The starting design is a 64-residue minibinder that lays two helices and a tail loop against the ribonuclease P protein component from Candidatus Schekmanbacteria. The structures and binding outcomes here are computed predictions, not measurements, and only experiments could confirm them.

Target: MEKVNSLKPIERIKRNSEFKLVLGKGERVESGNLIFYFAENQLGFSRIGLSLSKKTGNAVKRNRIKRLIREVFRRKKKGFKKGYDIVVMCRKTIPEIKLTQMEIIFSRALSISKILQEENF

Starting design: MSQLELERRSFRGFLRFLLDFYRRFLRRIRENGGKPTEEEIKEFFDHIEDRISIYLDNPDLFEQ

Modelled complex:
């Protein structure tokens, strides 16, 4: 049984080449102090990769932010009609935020994205 | 492989990653008549800064 803030291993971007591919070809969107890269994949399910700079905060803060991002991804992936690879980056300090605020940030990124305009968001 | 050799491979991989982006950007600018908009210039530097930031924090991502 998966934990609430866990993802299945296949839902994480595992290979360096796949991570770089999303950064290279993906559509870049900013929302809040987060940077999102979106790319369609051919897998039939969506995946997420995270890259938080040490400038974002200490290890405890970075792990909390990662957990929030993964939880919102888990909730949002159900609405995707196609498979997407999503890389989320942060290069700046993020104020302390709650899950509801992270959901708003993520949803705004999805609504701005031209690749994801056809989705129900 | 020595640590120095790994670092050199990683940096070369990073430079290729930057070069690939630069080439795609130039191609897009050429398609627009060779005149980047202010928005395209901002996009260029945003993508460059992202790539530099991720290399500095994760150089082994770029090892070949």
């Amino acid at each position: 049984m998966e934990k609430v803030n866990s993802l299945k291993p296949i839902e994480r971007i595992k290979r360096n080449s796949e991570f770089k591919l999303v950064l290279g070809k993906g559509e870049r969107v900013e929302s809040g102090n987060l940077i999102f890269y979106f790319a369609e994949n051919q897998l039939g399910f969506s995946r997420i990769g995270l890259s938080l700079s040490k400038k974002t905060g200490n290890a405890v803060k970075r792990n909390r932010i990662k957990r929030l991002i993964r939880e919102v991804f888990r909730r949002k992936k159900k609405g995707f009609k196609k498979g997407y690879d999503i890389v989320v980056m942060c290069r700046k300090t993020i104020p302390e935020i709650k899950l509801t605020q992270m959901e708003i940030i993520f949803s705004r990124a999805l609504s701005i994205s031209k690749i994801l305009q056809e989705e129900n968001f | 492989m020595s640590q120095l050799e790994l670092e050199r491979r990683s940096f070369r991989g990073f430079l290729r990653f930057l070069l690939d982006f630069y080439r795609r950007f130039l191609r897009r600018i050429r398609e627009n008549g060779g005149k980047p908009t202010e928005e395209e210039i901002k996009e260029f530097f945003d993508h460059i800064e992202d790539r530099i930031s991720i290399y500095l924090d994760n150089p082994d991502l770029f090892e070949q």

The binder's second helix crosses the target's strands, placing acidic side chains near the target's Arg28 and Arg91. The first helix and the tail meet the target helix that carries Asn16, Lys20, Leu23 and Gly24.

Each candidate is compared with the reference, the best design up to that point. Substitutions are always in the binder.

## Candidate 1: positions 47 and 50

What happens with His47Leu and Asp50Ile together? His47 rests against the target's Arg28 and Tyr37. Asp50 forms salt bridges with the target's Arg28 and Arg91, hydrogen-bonds to Tyr37, and touches Ile35 and Met89.

The pair is strongly disfavored by the calculation, which cannot place the binder reliably. Losing the charge between two arginines is a plausible cause, though the histidine may matter too.

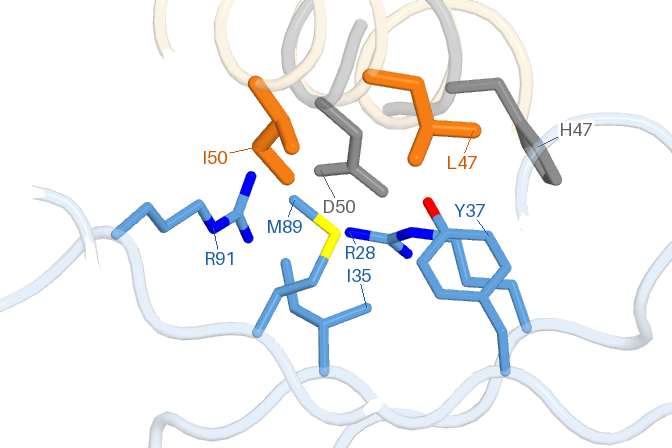
Asp50Ile and His47Leu near the target's Arg28, Tyr37 and Arg91, with old side chains gray, new ones orange and target residues blue. In every panel, a dashed line is a polar contact in that particular model; the discussion ignores those that don't recur across predictions.

## Candidate 2: position 49

How does Glu49Ile fare, given that Glu49 lies against the target's Arg91 and forms a salt bridge with it?

Computed binding holds about level. Isoleucine keeps the contact without the charge, suggesting that this salt bridge is dispensable.

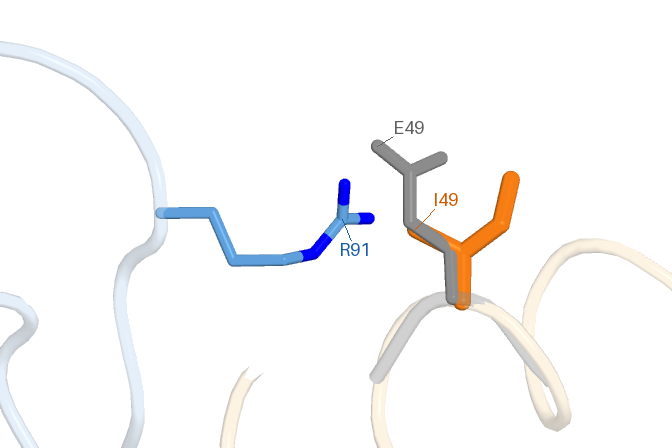
Glu49Ile beside the target's Arg91.

## Candidate 3: positions 50 and 61

What do Asp50Ser and Leu61Ile do together? Asp50 bridges the two target arginines, while Leu61 leans on the target's Asn16, Phe19 and Lys20.

Computed binding goes down sharply, and no dependable pose emerges. Serine is short and uncharged, so it probably cannot replace the aspartate, but this pair alone cannot assign the cause.

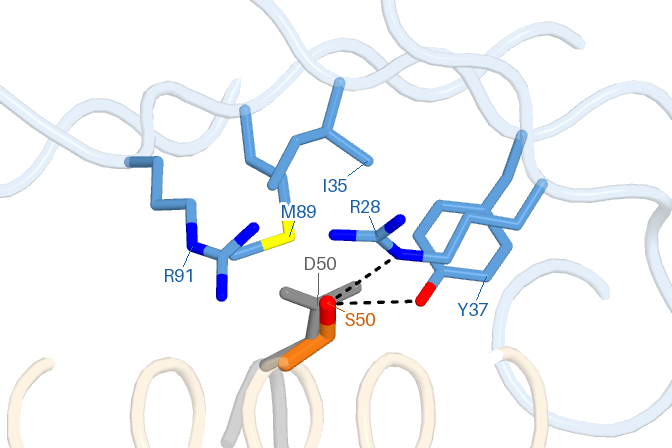
Asp50Ser among the target's Arg28, Tyr37 and Arg91.

## Candidate 4: position 61

What about Leu61Ile alone, at the same contact with the target's Asn16, Phe19 and Lys20?

It is favored by the calculation and becomes the reference. Isoleucine touches the same three residues, so the contacts do not explain the gain. The result does point to Asp50Ser as the trouble in the previous pair.

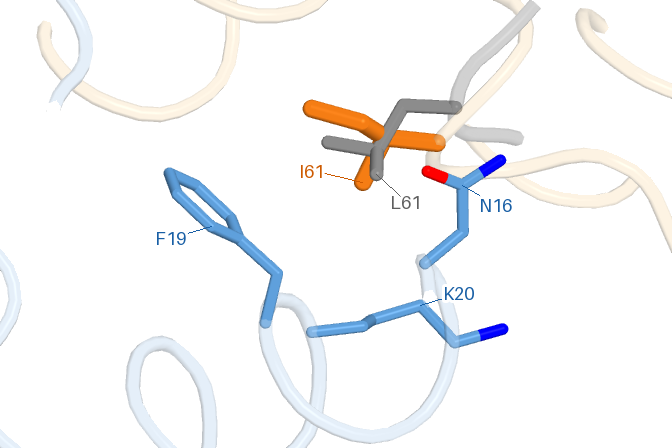
Leu61Ile against the target's Asn16, Phe19 and Lys20.

## Candidate 5: position 17

Where does Phe17Asp lead, when the reference's Phe17 covers the target's Lys20, Leu23 and Gly24?

The calculation finds little difference, and the reference stays. Aspartate touches only Lys20, while the binder's Arg51 gains contact with the target's Leu23. That contact, or an acid near a lysine, may offset the missing ring.

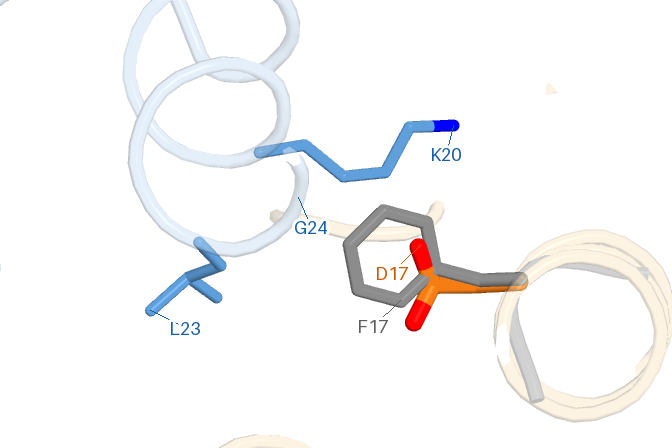
Phe17Asp near the target's Lys20, Leu23 and Gly24.

## Candidate 6: positions 49 and 61

How do Glu49Tyr and Ile61Thr combine? Glu49 pairs with the target's Arg91, and Ile61 sits on its Asn16, Phe19 and Lys20.

This candidate is far inferior by the score. Tyr49 still touches Arg91. Thr61 keeps only Asn16, adding a backbone hydrogen bond there. New contacts from the binder's Arg51 to Leu23 and its Asn58 to the target's Ser51 do not compensate. Since position 49 has already shed its charge harmlessly, reduced nonpolar contact at 61 is the likelier cause, although tyrosine's bulk could contribute.

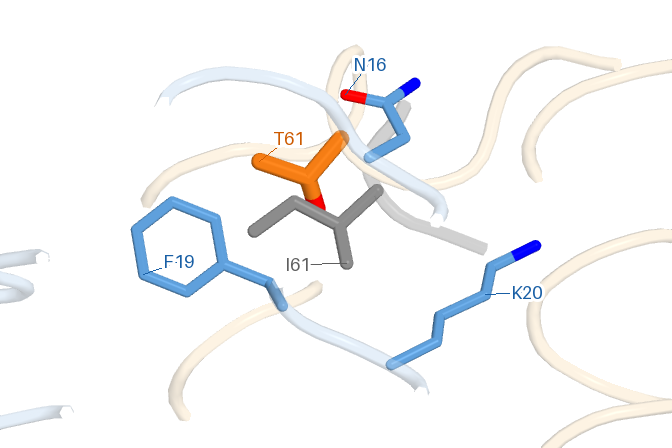
Ile61Thr beside the target's Asn16, Phe19 and Lys20.

## Candidate 7: positions 17 and 54

What follows from Phe17Tyr with Ile54Val? Both original residues touch the target's Leu23, with Phe17 also reaching Lys20 and Gly24, and Ile54 reaching Met89.

The combination is predicted to diminish binding greatly, and the binder's placement becomes uncertain. An added hydroxyl and a lost methyl group might disturb the fit around Leu23, but their effects cannot be separated here.

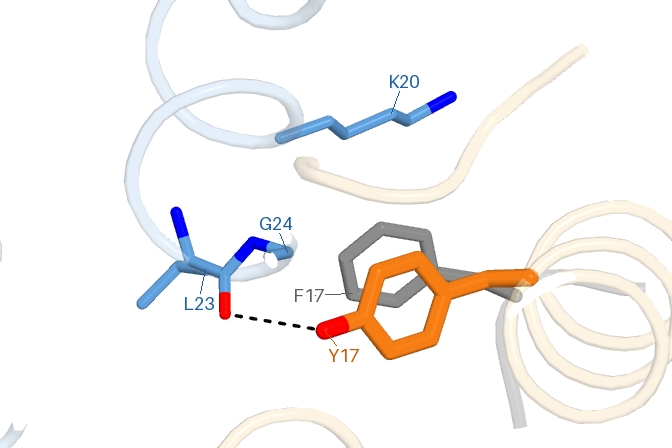
Phe17Tyr near the target's Lys20, Leu23 and Gly24.

## Candidate 8: positions 17 and 60

What is the effect of Phe17Trp and Asp60Tyr? Phe17 spans the target's Lys20, Leu23 and Gly24, and Asp60 makes a backbone hydrogen bond to its Asn16.

Computed binding goes down a long way. Tyr60 preserves the hydrogen bond, whereas Trp17 only grazes Gly24. The larger ring may fit this site poorly, though the tyrosine could share responsibility.

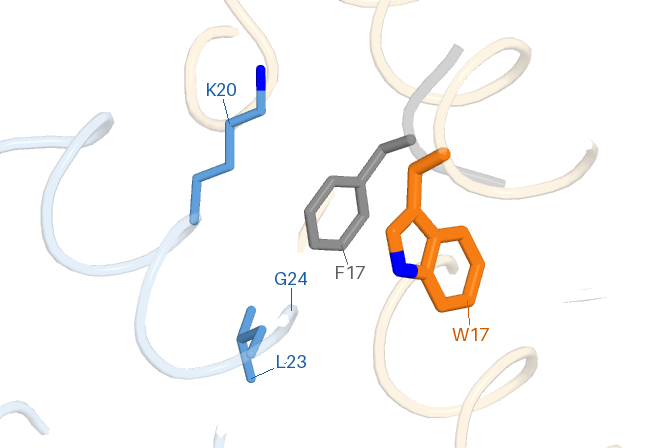
Phe17Trp with the target's Lys20, Leu23 and Gly24.

## Candidate 9: positions 46 and 60

How does the design respond to Asp46Ser and Asp60Ala? Asp46 forms a salt bridge with the target's Arg28 but also lies near its Glu30. Asp60 bonds to the target's Asn16 through the backbone.

This candidate is superior by the score, and both substitutions enter the reference. Ser46 brushes Arg28, Glu30 and Arg91, and Ala60 retains the backbone bond. Relief of repulsion from Glu30 may outweigh the lost salt bridge, but either substitution could supply the gain.

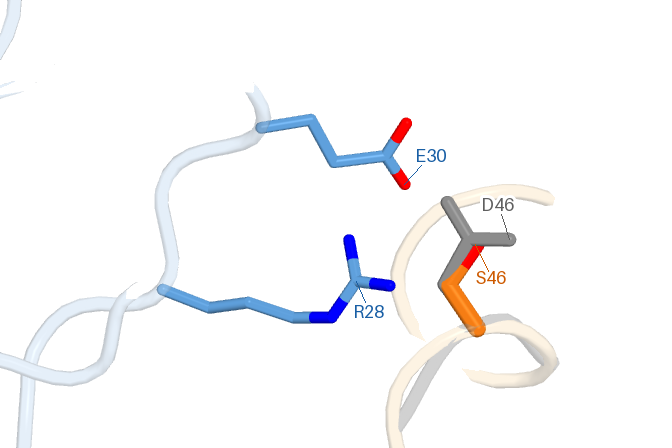
Asp46Ser near the target's Arg28 and Glu30.

## Candidate 10: position 62

What does Phe62Arg do in the tail, where Phe62 lies along the target's Lys20?

The calculation disfavors it heavily. Arg62 finds no lasting partner and the binder shifts. Its Ala60 and Ile61 lose the target's Asn16, and its Phe17 loses Gly24. The ring probably steadies the tail by covering the lysine's hydrocarbon stem, which arginine seems unable to do.

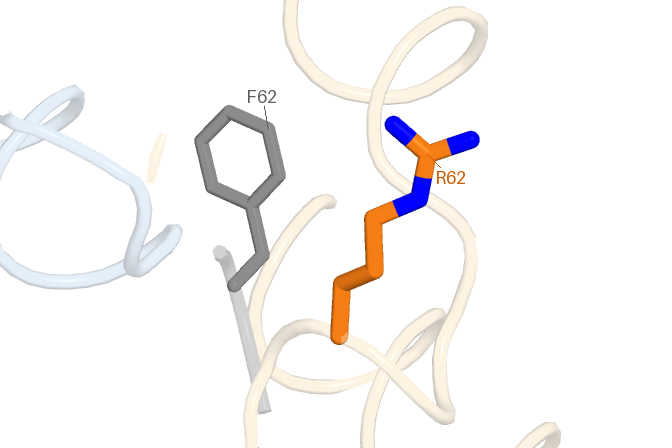
Phe62Arg, with the old binder laid onto the new pose.

## Candidate 11: positions 17 and 46

What comes of pairing Phe17Trp with Ser46Pro? Phe17 contacts the target's Lys20, Leu23 and Gly24, while Ser46 lightly meets its Arg28, Glu30 and Arg91.

Computed binding goes down steeply. Trp17 keeps Lys20 and Leu23 but loses Gly24, Pro46 skims the two arginines, and the binder's Ala60 loses its bond to Asn16. Proline may strain the helix, and tryptophan again may be too large, but neither is tested alone.

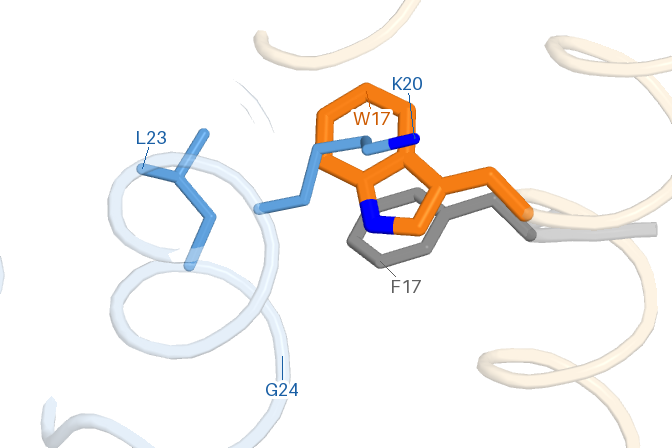
Phe17Trp beside the target's Lys20, Leu23 and Gly24.

## Candidate 12: position 51

How does Arg51Phe compare, given that Arg51 hydrogen-bonds to the backbone of the target's Leu23?

It is predicted to boost binding and is carried forward. Phe51 settles against Leu23 and Tyr37. The binder's Phe21 now reaches the target's Gly24, and its Arg24 reaches Lys25. A ring probably suits this nonpolar patch better, and it also removes positive charge facing a basic surface.

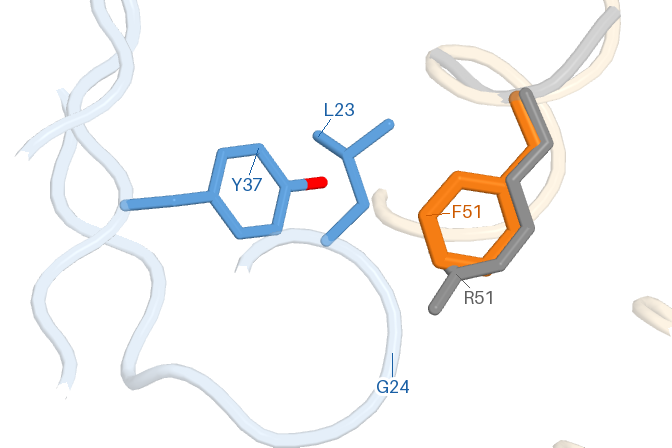
Arg51Phe by the target's Leu23, Gly24 and Tyr37.

## Candidate 13: position 54

What happens when Ile54Asp changes the residue nestled against the target's Leu23 and Met89?

The result is much inferior by the score, with no trustworthy pose. Burying a carboxylate against two nonpolar side chains probably strips it of water without offering a partner.

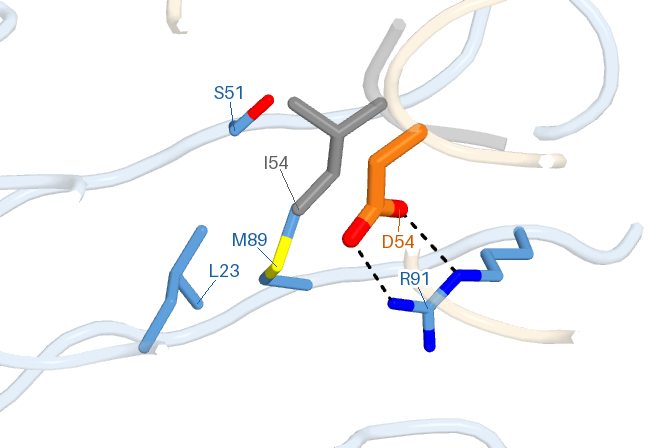
Ile54Asp near the target's Leu23, Ser51, Met89 and Arg91.

## Candidate 14: position 62

How does Phe62Gln, a neutral polar replacement, fare at the ring's contact with the target's Lys20?

It is predicted to diminish binding severely. Gln62 makes no stable contact and the pose moves, parting the binder's Phe17 from Leu23, Arg24 from Lys25, and Phe51 from Tyr37. Since glutamine behaves like arginine, the missing ring explains both results better than charge does.

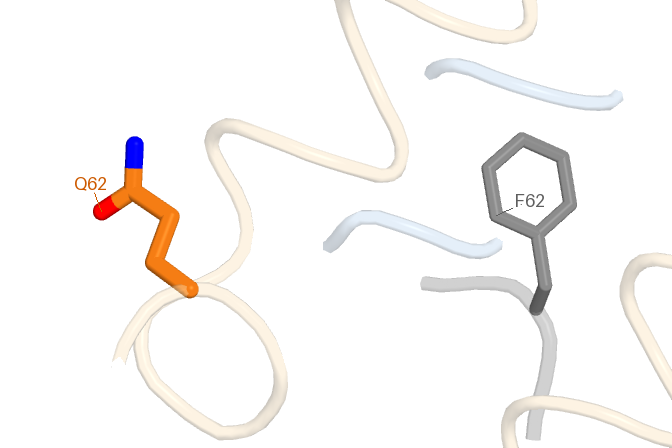
Phe62Gln, with the earlier binder superimposed on the new pose.

## Candidate 15: positions 47 and 54

What do His47Arg and Ile54Val bring? His47 touches the target's Arg28 and Tyr37, and Ile54 its Leu23 and Met89.

The pair is roughly equal to the reference by the score and is not kept. Both positions retain their partners, and Arg47 adds hydrogen bonds to the target backbone at Leu23, Gly24 and Gly26. However, the binder's Phe21 loses Gly24 and its Phe51 loses Tyr37. Valine's acceptability here casts suspicion on Phe17Tyr in candidate 7, although the surrounding sequence differs.

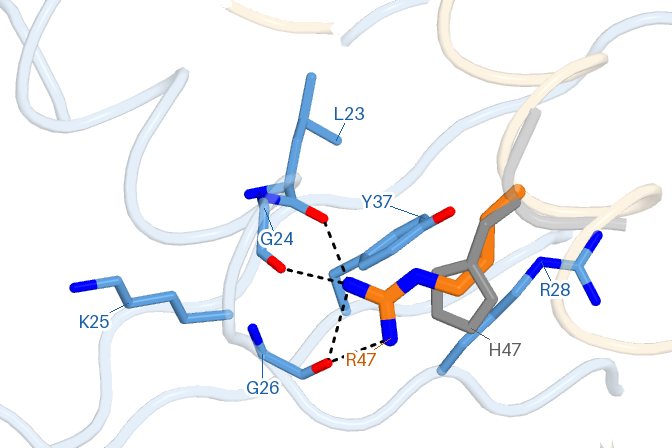
His47Arg near the target's Leu23, Gly24, Gly26, Arg28 and Tyr37.

## Candidate 16: position 47

What does His47Arg do by itself, replacing the ring that meets the target's Arg28 and Tyr37?

Computed binding is essentially unchanged, so histidine stays. Arginine keeps both contacts and makes the same three backbone bonds. Their benefit may be spent on immobilizing a long, charged side chain beside Arg28. The comparison also suggests that Ile54Val is close to neutral.

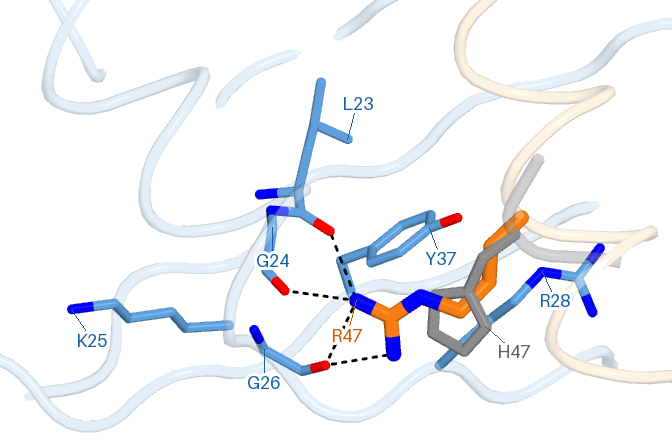
His47Arg alone, with the target's Leu23, Gly24, Gly26, Arg28 and Tyr37.

## Candidate 17: position 24

What does the charge reversal Arg24Asp do, when the binder's Arg24 bonds to the backbone of the target's Gly24 and rests on Lys25?

The calculation has no clear preference, and the reference is retained. Asp24 only skirts Lys25. The arginine's contacts may be worth little, or a more suitable charge may balance their loss.

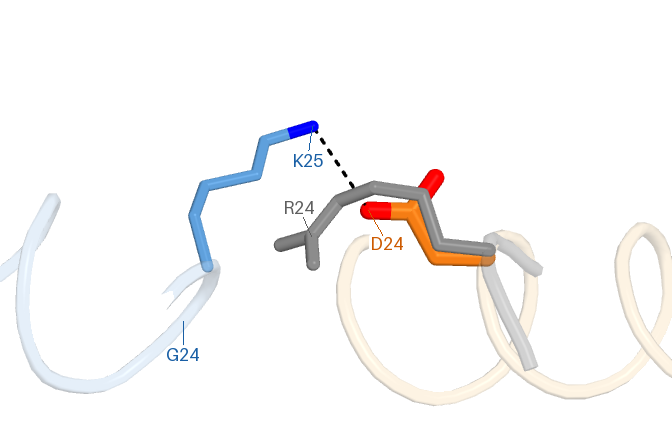
Arg24Asp near the target's Gly24 and Lys25.

## What the predictions favor

The best design is candidate 12, which carries Asp46Ser, Arg51Phe, Asp60Ala and Leu61Ile. It is far superior to the start by the score, and its interface is modelled with confidence.

Final design: MSQLELERRSFRGFLRFLLDFYRRFLRRIRENGGKPTEEEIKEFFSHIEDFISIYLDNPAIFEQ

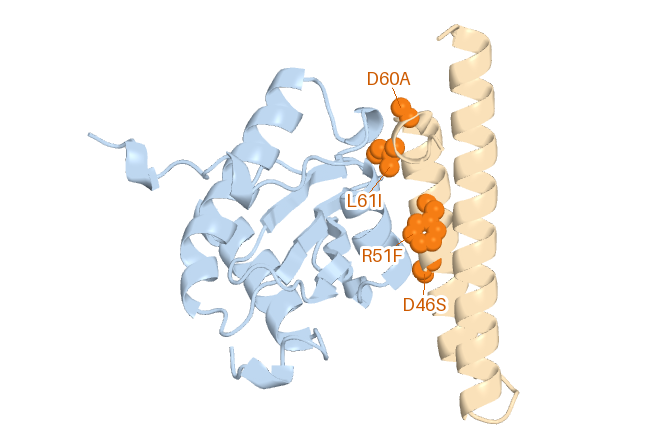
The final complex, with the target pale blue, the binder pale orange and side chains that differ from the start as orange spheres.

The predictions favor an aspartate at binder position 50, between the target's Arg28 and Arg91 and bonded to Tyr37. Beside it they favor nonpolar packing: phenylalanine at 51 against Leu23 and Tyr37, and isoleucine or valine at 54 against Leu23 and Met89. In the tail they prefer isoleucine at 61 by the target's Asn16 and phenylalanine at 62 on its Lys20.

Other polar contacts appear more negotiable. Binder positions 24, 47 and 49 each accept a different side chain with little computed effect, and serine at 46 with alanine at 60 is preferred to two aspartates.

The calculations argue against removing the acid at 50, burying one at 54, or putting a polar residue at 62. With less certainty, because they appear only in pairs, they also discourage rings larger than phenylalanine at 17, proline at 46 and threonine at 61.